# Designing a minibinder for a Burkholderiaceae sugar-binding protein

Target sequence: MIGLDGNRETLERDAEGHLLTPTDALNRQTRYSYTRAGILARRTNARGDTLEYSWNRLGRSVTLRNENCREYRFGYDRVGRLVSEADFDGRETWYYRAAGRGLVTNRLYGGVMQAFEYDAMGRLEGRRGRAPQFTDRG

Starting binder: EPSPREQAEILIAILEVLVIRDEERRRKLRELEQEFDRVIEEARSGDDSSKVERELRQILIQLLDVLVEVIKERERRR

A model of the two together, with the target as the first chain:
């Protein structure tokens, strides 16, 4: 499939004519590539920035690698719940949970501890979006 | 390597934690989870496997787009 203006914006179709790439606003300069098994492996934006995805079925995880060969990683506890991230610069975010329900009660990022409160039904209770953003528990 | 279904499950589990305080992205994630659950039920009911696979891949791409948006926003805020 080729656009009317002659741009080959990496639009591919399966045998039934459906697009194999995501559809954003025009999708003109973002490219996705797939492995032979049909698994999304790479995303390249219009500026040429890339993200490669590495999937680990055994650990049920994904790692992202950017165009500078830096990785974004996720850490898990023994039961497979997310407990940490390490960004492309190695900065860590940690997640803490209450006993019992496993709801995330705190996030530690950049030296700042942010708290999350839940109502009796397990819904996030915050200040309904009206608290000052930079002073709301974190 | 994990299947598209398994990839979607991995991304949903990650995103549920990452977007806790982001109401708009939480709403989008819930919509994608509902679509995911619907597609899995279609697979169980014996629906066309090609159609189910295409729908899963579309959900997967949307989940990855949300993840990328969250990561880019965090990079800008550091």
């Amino acid at each position: 499939m080729i656009g009317l203006d002659g741009n080959r914006e990496t639009l591919e179709r399966d045998a039934e004519g459906h697009l194999l790439t995501p559809t954003d606003a025009l999708n003109r300069q973002t490219r996705y590539s797939y492995t032979r098994a049909g698994i999304l492996a790479r995303r390249t934006n219009a500026r040429g920035d890339t993200l490669e995805y590495s999937w680990n079925r055994l650990g049920r995880s994904v790692t992202l690698r950017n165009e500078n060969c830096r990785e974004y990683r996720f850490g898990y506890d023994r039961v497979g719940r997310l407990v940490s991230e390490a960004d492309f610069d190695g900065r860590e975010t940690w997640y803490y949970r209450a006993a019992g329900r496993g709801l995330v009660t705190n996030r530690l990022y950049g030296g700042v501890m942010q708290a999350f409160e839940y109502d009796a039904m397990g819904r996030l209770e915050g200040r309904r979006g009206r608290a000052p953003q930079f002073t709301d528990r974190g | 390597e994990p299947s598209p279904r398994e990839q979607a499950e991995i991304l949903i589990a990650i995103l549920e934690v990452l977007v806790i305080r982001d109401e708009e992205r939480r709403r989008k994630l819930r919509e994608l989870e509902q679509e995911f659950d619907r597609v899995i039920e279609e697979a169980r009911s014996g629906d066309d496997s090609s159609k189910v696979e295409r729908e899963l891949r579309q959900i997967l791409i949307q989940l990855l787009d949300v993840l990328v948006e969250v990561i880019k926003e965090r990079e800008r805020r550091r």

Every structure and outcome here comes from computation, not from experiment.

## Step 1: E6L and V17A

The parent sequence, meaning the best design so far, is initially the starting binder. In its first helix, E6 forms a salt bridge with target R57, and V17 nestles against target L82, Y95 and V104. Does this variant move binding upward or downward?

Prediction: Sharply downward. L6 rests against target R60 but cannot form a salt bridge, and A17 falls short of V104. Lost charge pairing and reduced burial could both contribute.

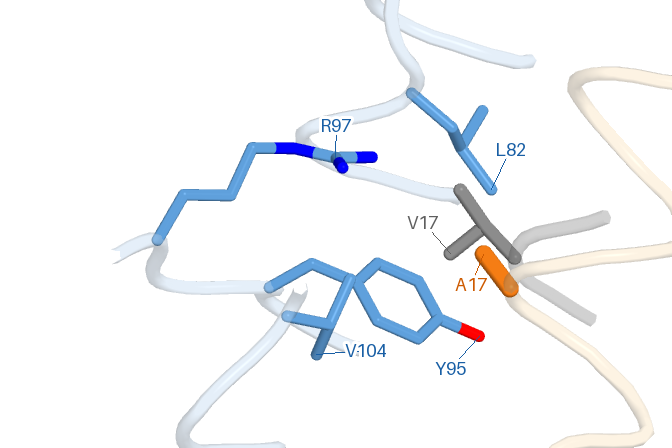
V17A near target L82, Y95 and V104, with the old side chain gray, the new one orange and target residues blue. Throughout, dashed lines are the polar contacts of just the one model drawn; only those that persist from model to model count as bonds in the text.

## Step 2: I14K, R54K, L60V and R78W

Binder I14 touches target F74, and R78 lies near the like-charged target R91. Binder R54 and L60 make no lasting contact. Would you keep this variant or drop it?

Prediction: Drop it; binding suffers badly. K14 hydrogen-bonds to target Y76 and W78 meets target F88, while positions 54 and 60 stay unengaged. Placing lysine's charge among greasy F74 and L82 may cost more than these contacts repay.

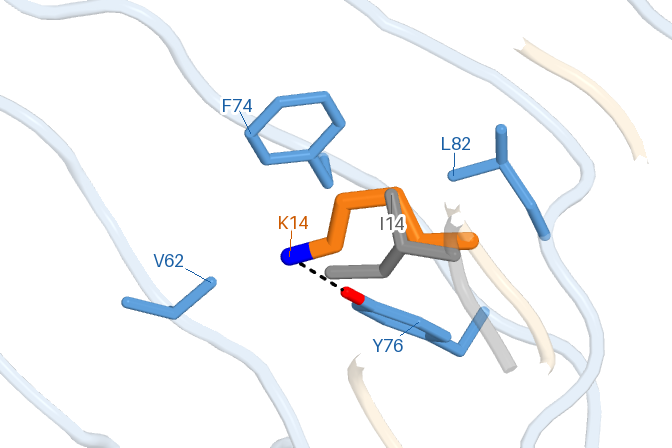
I14K beside target F74, Y76 and L82.

## Step 3: R54L, K72L, E75D and R78L

Binder K72 and R78 sit near target R43 and R91, respectively, while E75 leans on target F88 and R54 is unengaged. Claim: this variant binds better than the parent sequence. Agree or disagree?

Prediction: Disagree; it binds worse. None of the new leucines finds a steady partner, and D75, still touching F88, approaches target D89. The swaps may simply exchange positive repulsions for a negative one.

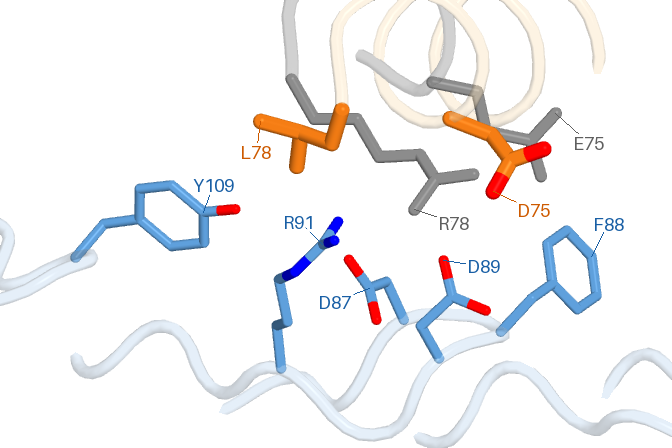
R78L and E75D near target F88, D89 and R91.

## Step 4: I61E and I71L

In the binder's third helix, I61 grazes target T21 and Y34, and I71 contacts target Y72 and F88. Is this variant a tighter or a looser binder?

Prediction: Tighter, so it becomes the parent sequence. The binder shifts, with E61 lying against target Y32 and hydrogen-bonding to Y34, and L71 trading F88 for F74. A carboxylate plausibly suits the tyrosine hydroxyl, though either swap could be responsible.

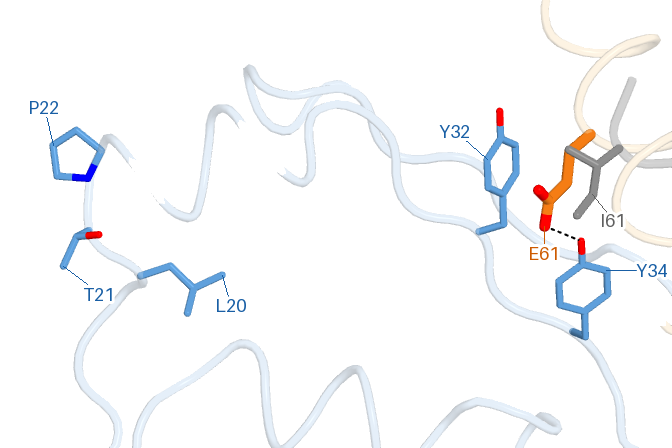
I61E beside target T21, Y32 and Y34.

## Step 5: E1S, R21E, L64N and L71I

Binder E1 brushes target I39, W55 and R57, while R21 has no steady partner. Binder L64 touches target L40 and Y53, and L71 touches target Y72 and F74. Do these swaps damage the interface?

Prediction: No, they likely benefit binding, and this becomes the parent sequence. The binder shifts again: E21 forms salt bridges with target R107 and R127, N64 hydrogen-bonds to Y53, S1 meets I39, and the restored I71 keeps Y72. Offering an acid to the arginines is an attractive explanation, but no swap is isolated.

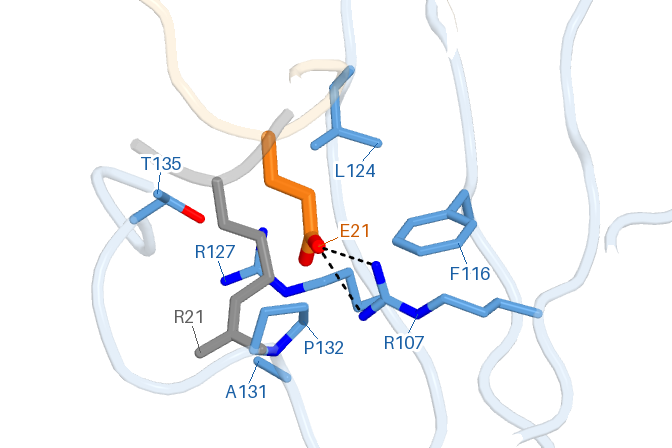
R21E near target R107, F116 and R127.

## Step 6: L11A and E61A

Binder L11 lies against target W55, while E61 touches target Y32 and hydrogen-bonds to Y34. In which direction, if any, does binding change?

Prediction: Downward. A11 loses W55, and A61 stays against Y32 but gives up the bond to Y34. Both side chains are probably too small to do their predecessors' work.

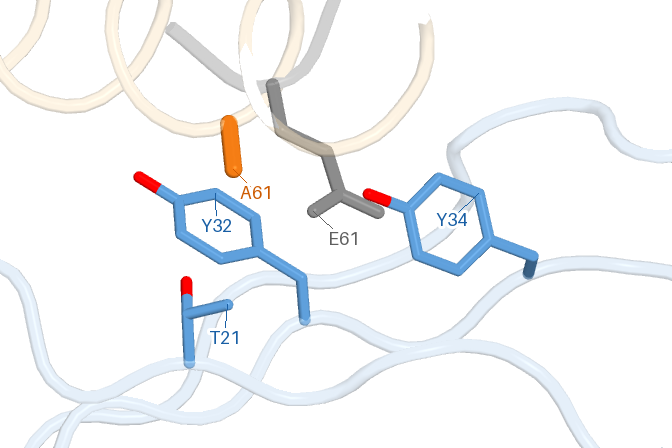
E61A beside target Y32 and Y34.

## Step 7: R57L and D65E

Binder R57 rests on target Y34. Binder D65 touches target A15, hydrogen-bonds to Y32 and pairs with R43. Keep this variant or drop it?

Prediction: Either way; binding hardly shifts, and the parent sequence stays. L57 still rests on Y34, and E65 preserves the aspartate's interactions. Position 57 apparently needs no charge, and position 65 accommodates either acid.

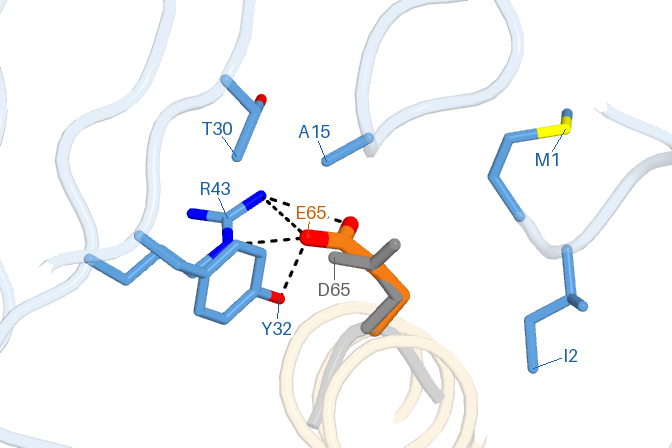
D65E near target A15, Y32 and R43.

## Step 8: Q7V and E21Y

Binder Q7 touches target W55 and hydrogen-bonds to the backbone of L40. Binder E21 contacts target F116 and pairs with R107 and R127. Claim: this variant outperforms the parent sequence. Agree or disagree?

Prediction: Disagree; it binds worse. V7 keeps W55, and Y21 lies against target F116 and L124, but the hydrogen bond and salt bridges disappear. Nonpolar contact seems a poor replacement for them.

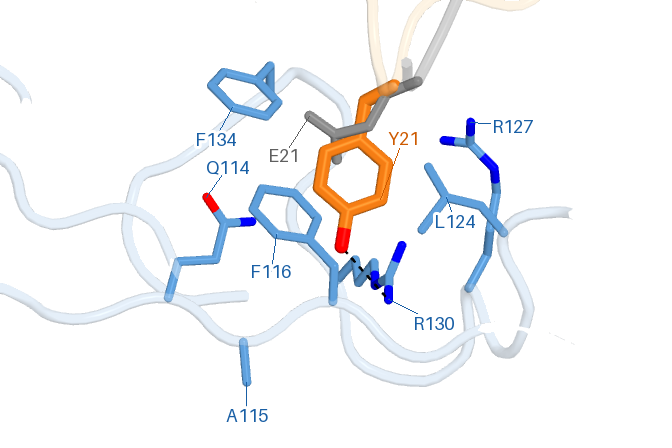
E21Y near target F116, L124 and R127.

## Step 9: Q7I and R74N

Binder Q7 bonds to the target's L40 backbone, while R74 forms a salt bridge with target E85 and a hydrogen bond with Y95. Is the variant tighter or looser than the parent sequence?

Prediction: Looser. I7 touches target I39 and W55, but its side chain cannot hydrogen-bond. N74 only skims target Y72 and E85, probably because it lacks arginine's reach and charge.

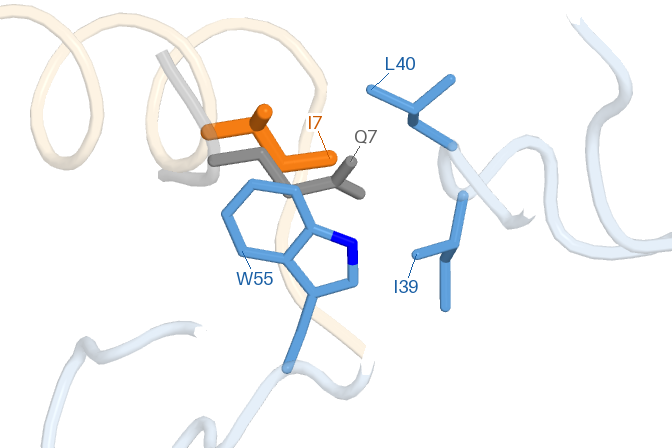
Q7I beside target I39, L40 and W55.

## Step 10: N64L and R74F

Binder N64 touches target Y32 and hydrogen-bonds to Y53, and R74 engages target E85 and Y95. Does this pair of swaps harm the interface?

Prediction: Yes, binding likely suffers. L64 returns to target L40 and Y53 without the hydrogen bond, and F74 makes only glancing contact. Bulk appears no substitute for arginine's polar interactions, though the two effects cannot be separated.

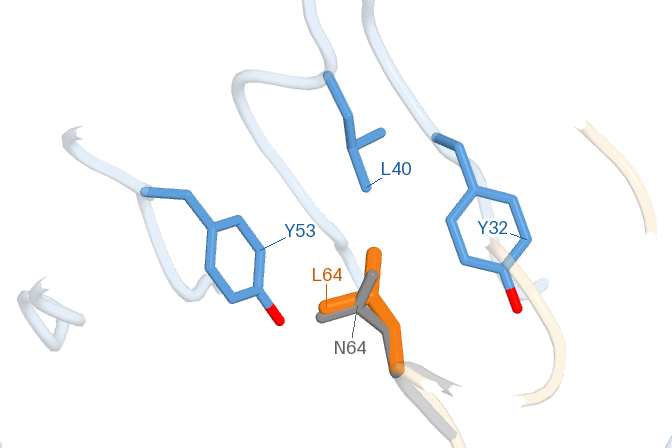
N64L among target Y32, L40 and Y53.

## Step 11: I20R, E21N, E61V and E73A

Binder I20 contacts target V104 and F116, E21 pairs with target R107 and R127, and E61 bonds to target Y34. Binder E73 is unengaged. Which way does binding move?

Prediction: Downward. R20 keeps its neighbours but brings positive charge near R107, while N21 loses the salt bridges and V61 the hydrogen bond. A73 remains unengaged. A poorer charge match around R107 is one likely cause.

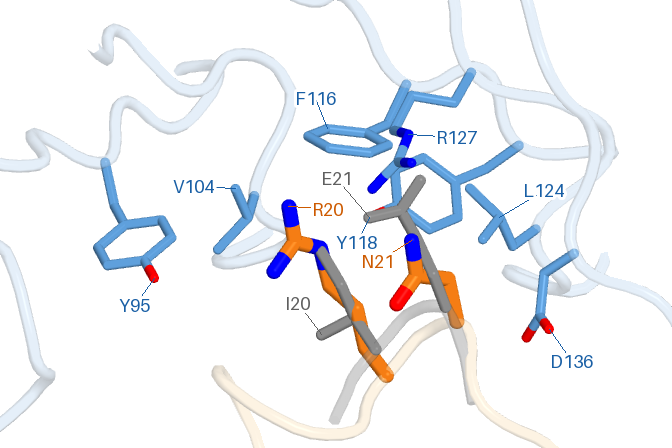
I20R and E21N near target V104, F116 and R127.

## Step 12: E21R, R57G, L60Q and E61D

Binder E21 pairs with target R107 and R127, R57 and E61 both engage target Y34, and L60 now touches target L40. Would you keep or drop this variant?

Prediction: Drop it; binding suffers greatly. D61 retains the hydrogen bonds, but R21 forfeits the salt bridges, and G57 and Q60 scarcely reach Y34. Charge reversal and lost packing probably add up, and glycine may also weaken the helix.

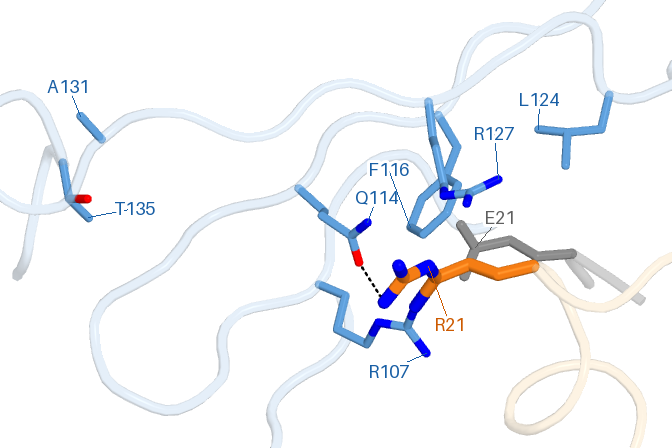
E21R near target R107, F116 and R127.

## Step 13: E23F, R57K, E61R and N64Q

Binder R57 rests on target Y34, E61 bonds to target Y32 and Y34, and N64 bonds to target Y53. Binder E23 has no steady contact. Claim: this variant is the better binder. Agree or disagree?

Prediction: Disagree; it is worse. K57 and Q64 bond to the target backbone at A37 and L40, respectively, and F23 finds no partner. R61 largely lets go of the tyrosines, which may outweigh the new bonds.

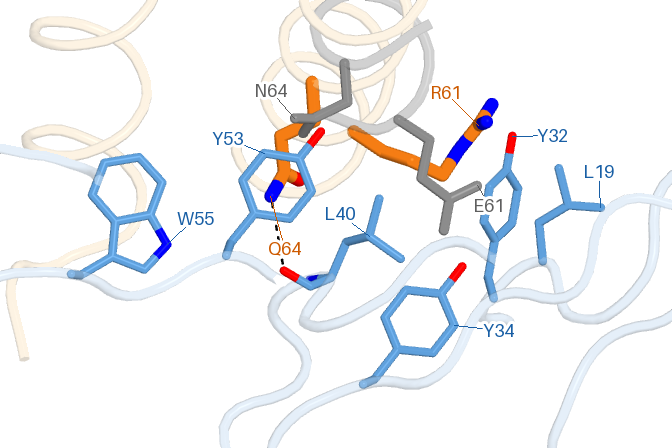
N64Q and E61R near target Y32, Y34, L40 and Y53.

## Step 14: L18E and E69L

Binder L18 lightly brushes target L82, E85 and Y95, and E69 touches target A15. Does this variant bind more tightly or more loosely?

Prediction: More loosely. E18 sits near the like-charged E85, and L69 loses A15. Repulsion between the glutamates may contribute, as may putting any charge at position 18.

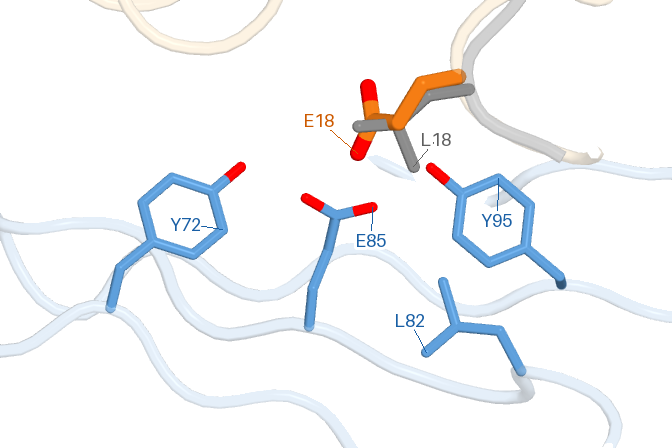
L18E near target L82, E85 and Y95.

## Step 15: D65F and R78M

Binder D65 engages target Y32 and R43. In the parent sequence, R78 now pairs with target D87 and hydrogen-bonds to T93 and Y109. Is the interface damaged by these swaps?

Prediction: Yes, binding likely weakens. F65 touches target P22 instead, and M78 keeps only nonpolar contact with Y109. Losing a salt bridge and hydrogen bonding at each site probably explains the decline.

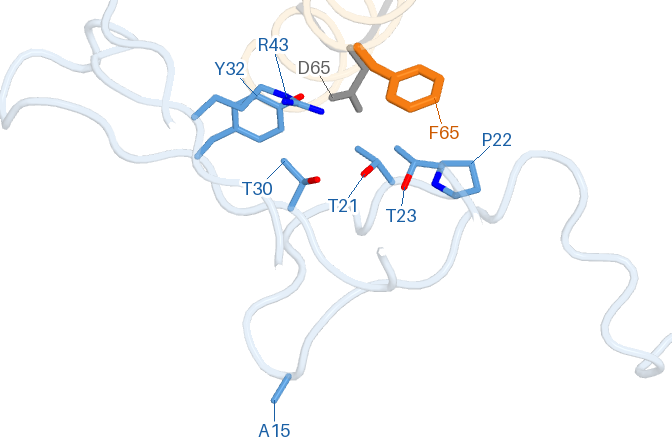
D65F near target P22, Y32 and R43.

## Step 16: L18R and E61M

Binder L18 has only slight contact with target L82, E85 and Y95, while E61 bonds to target Y32 and Y34. Does binding go upward, go downward or hold?

Prediction: Steeply downward, although R18 pairs with E85 and hydrogen-bonds to target Y72. M61 touches target L19 and Y32 but loses the hydrogen bonds. That loss may matter, and charge at position 18 may be costly, but the contacts do not explain so large a drop.

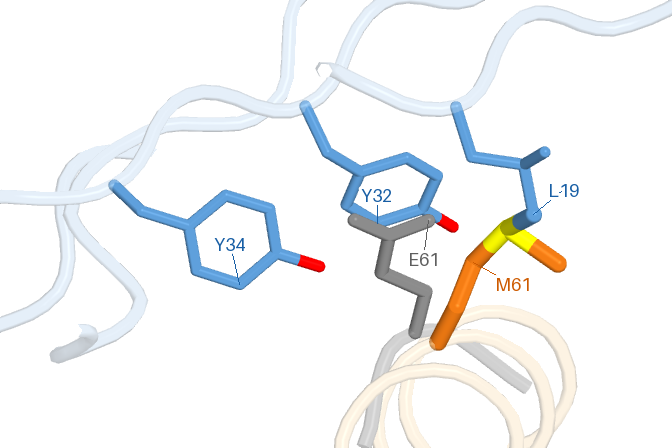
E61M beside target L19, Y32 and Y34.

## What this target wants

The best design comes from step 5 and carries E1S, R21E, I61E and L64N. It is predicted to bind far better than the starting binder, with a confidently modelled interface.

Final binder: SPSPREQAEILIAILEVLVIEDEERRRKLRELEQEFDRVIEEARSGDDSSKVERELRQILEQLNDVLVEVIKERERRR

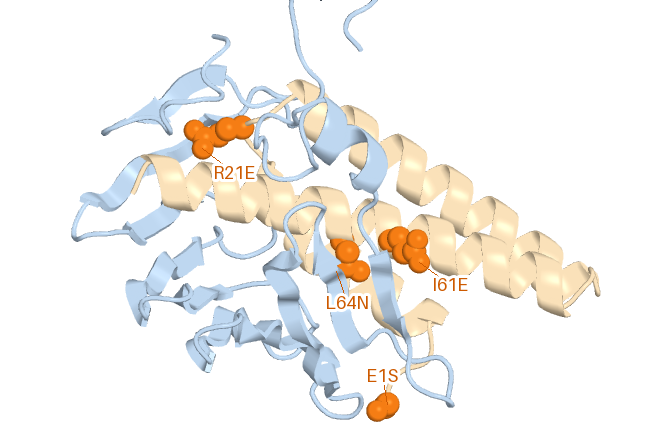
The final complex, with the target pale blue, the binder pale orange and side chains that differ from the start as orange spheres.

Because swaps always come in groups, preferences at single positions are inferences. In and just after the binder's first helix, the predictions favor hydrophobic side chains: I10 and L11 against target W55, I14 against F74, Y76 and L82, and V17 and I20 around V104.

Elsewhere they favor matched polar partners. Acids suit binder position 21, facing target R107 and R127, and position 65, facing R43, where aspartate and glutamate both serve. Arginines suit positions 74 and 78, facing target E85 and D87. Binder Q7, E61 and N64 supply hydrogen bonds to the target's L40 backbone, Y34 and Y53, respectively.

The predictions argue against shrinking the hydrophobic anchors, adding charge at binder positions 14, 18 or 20, and trading paired polar side chains for greasy ones.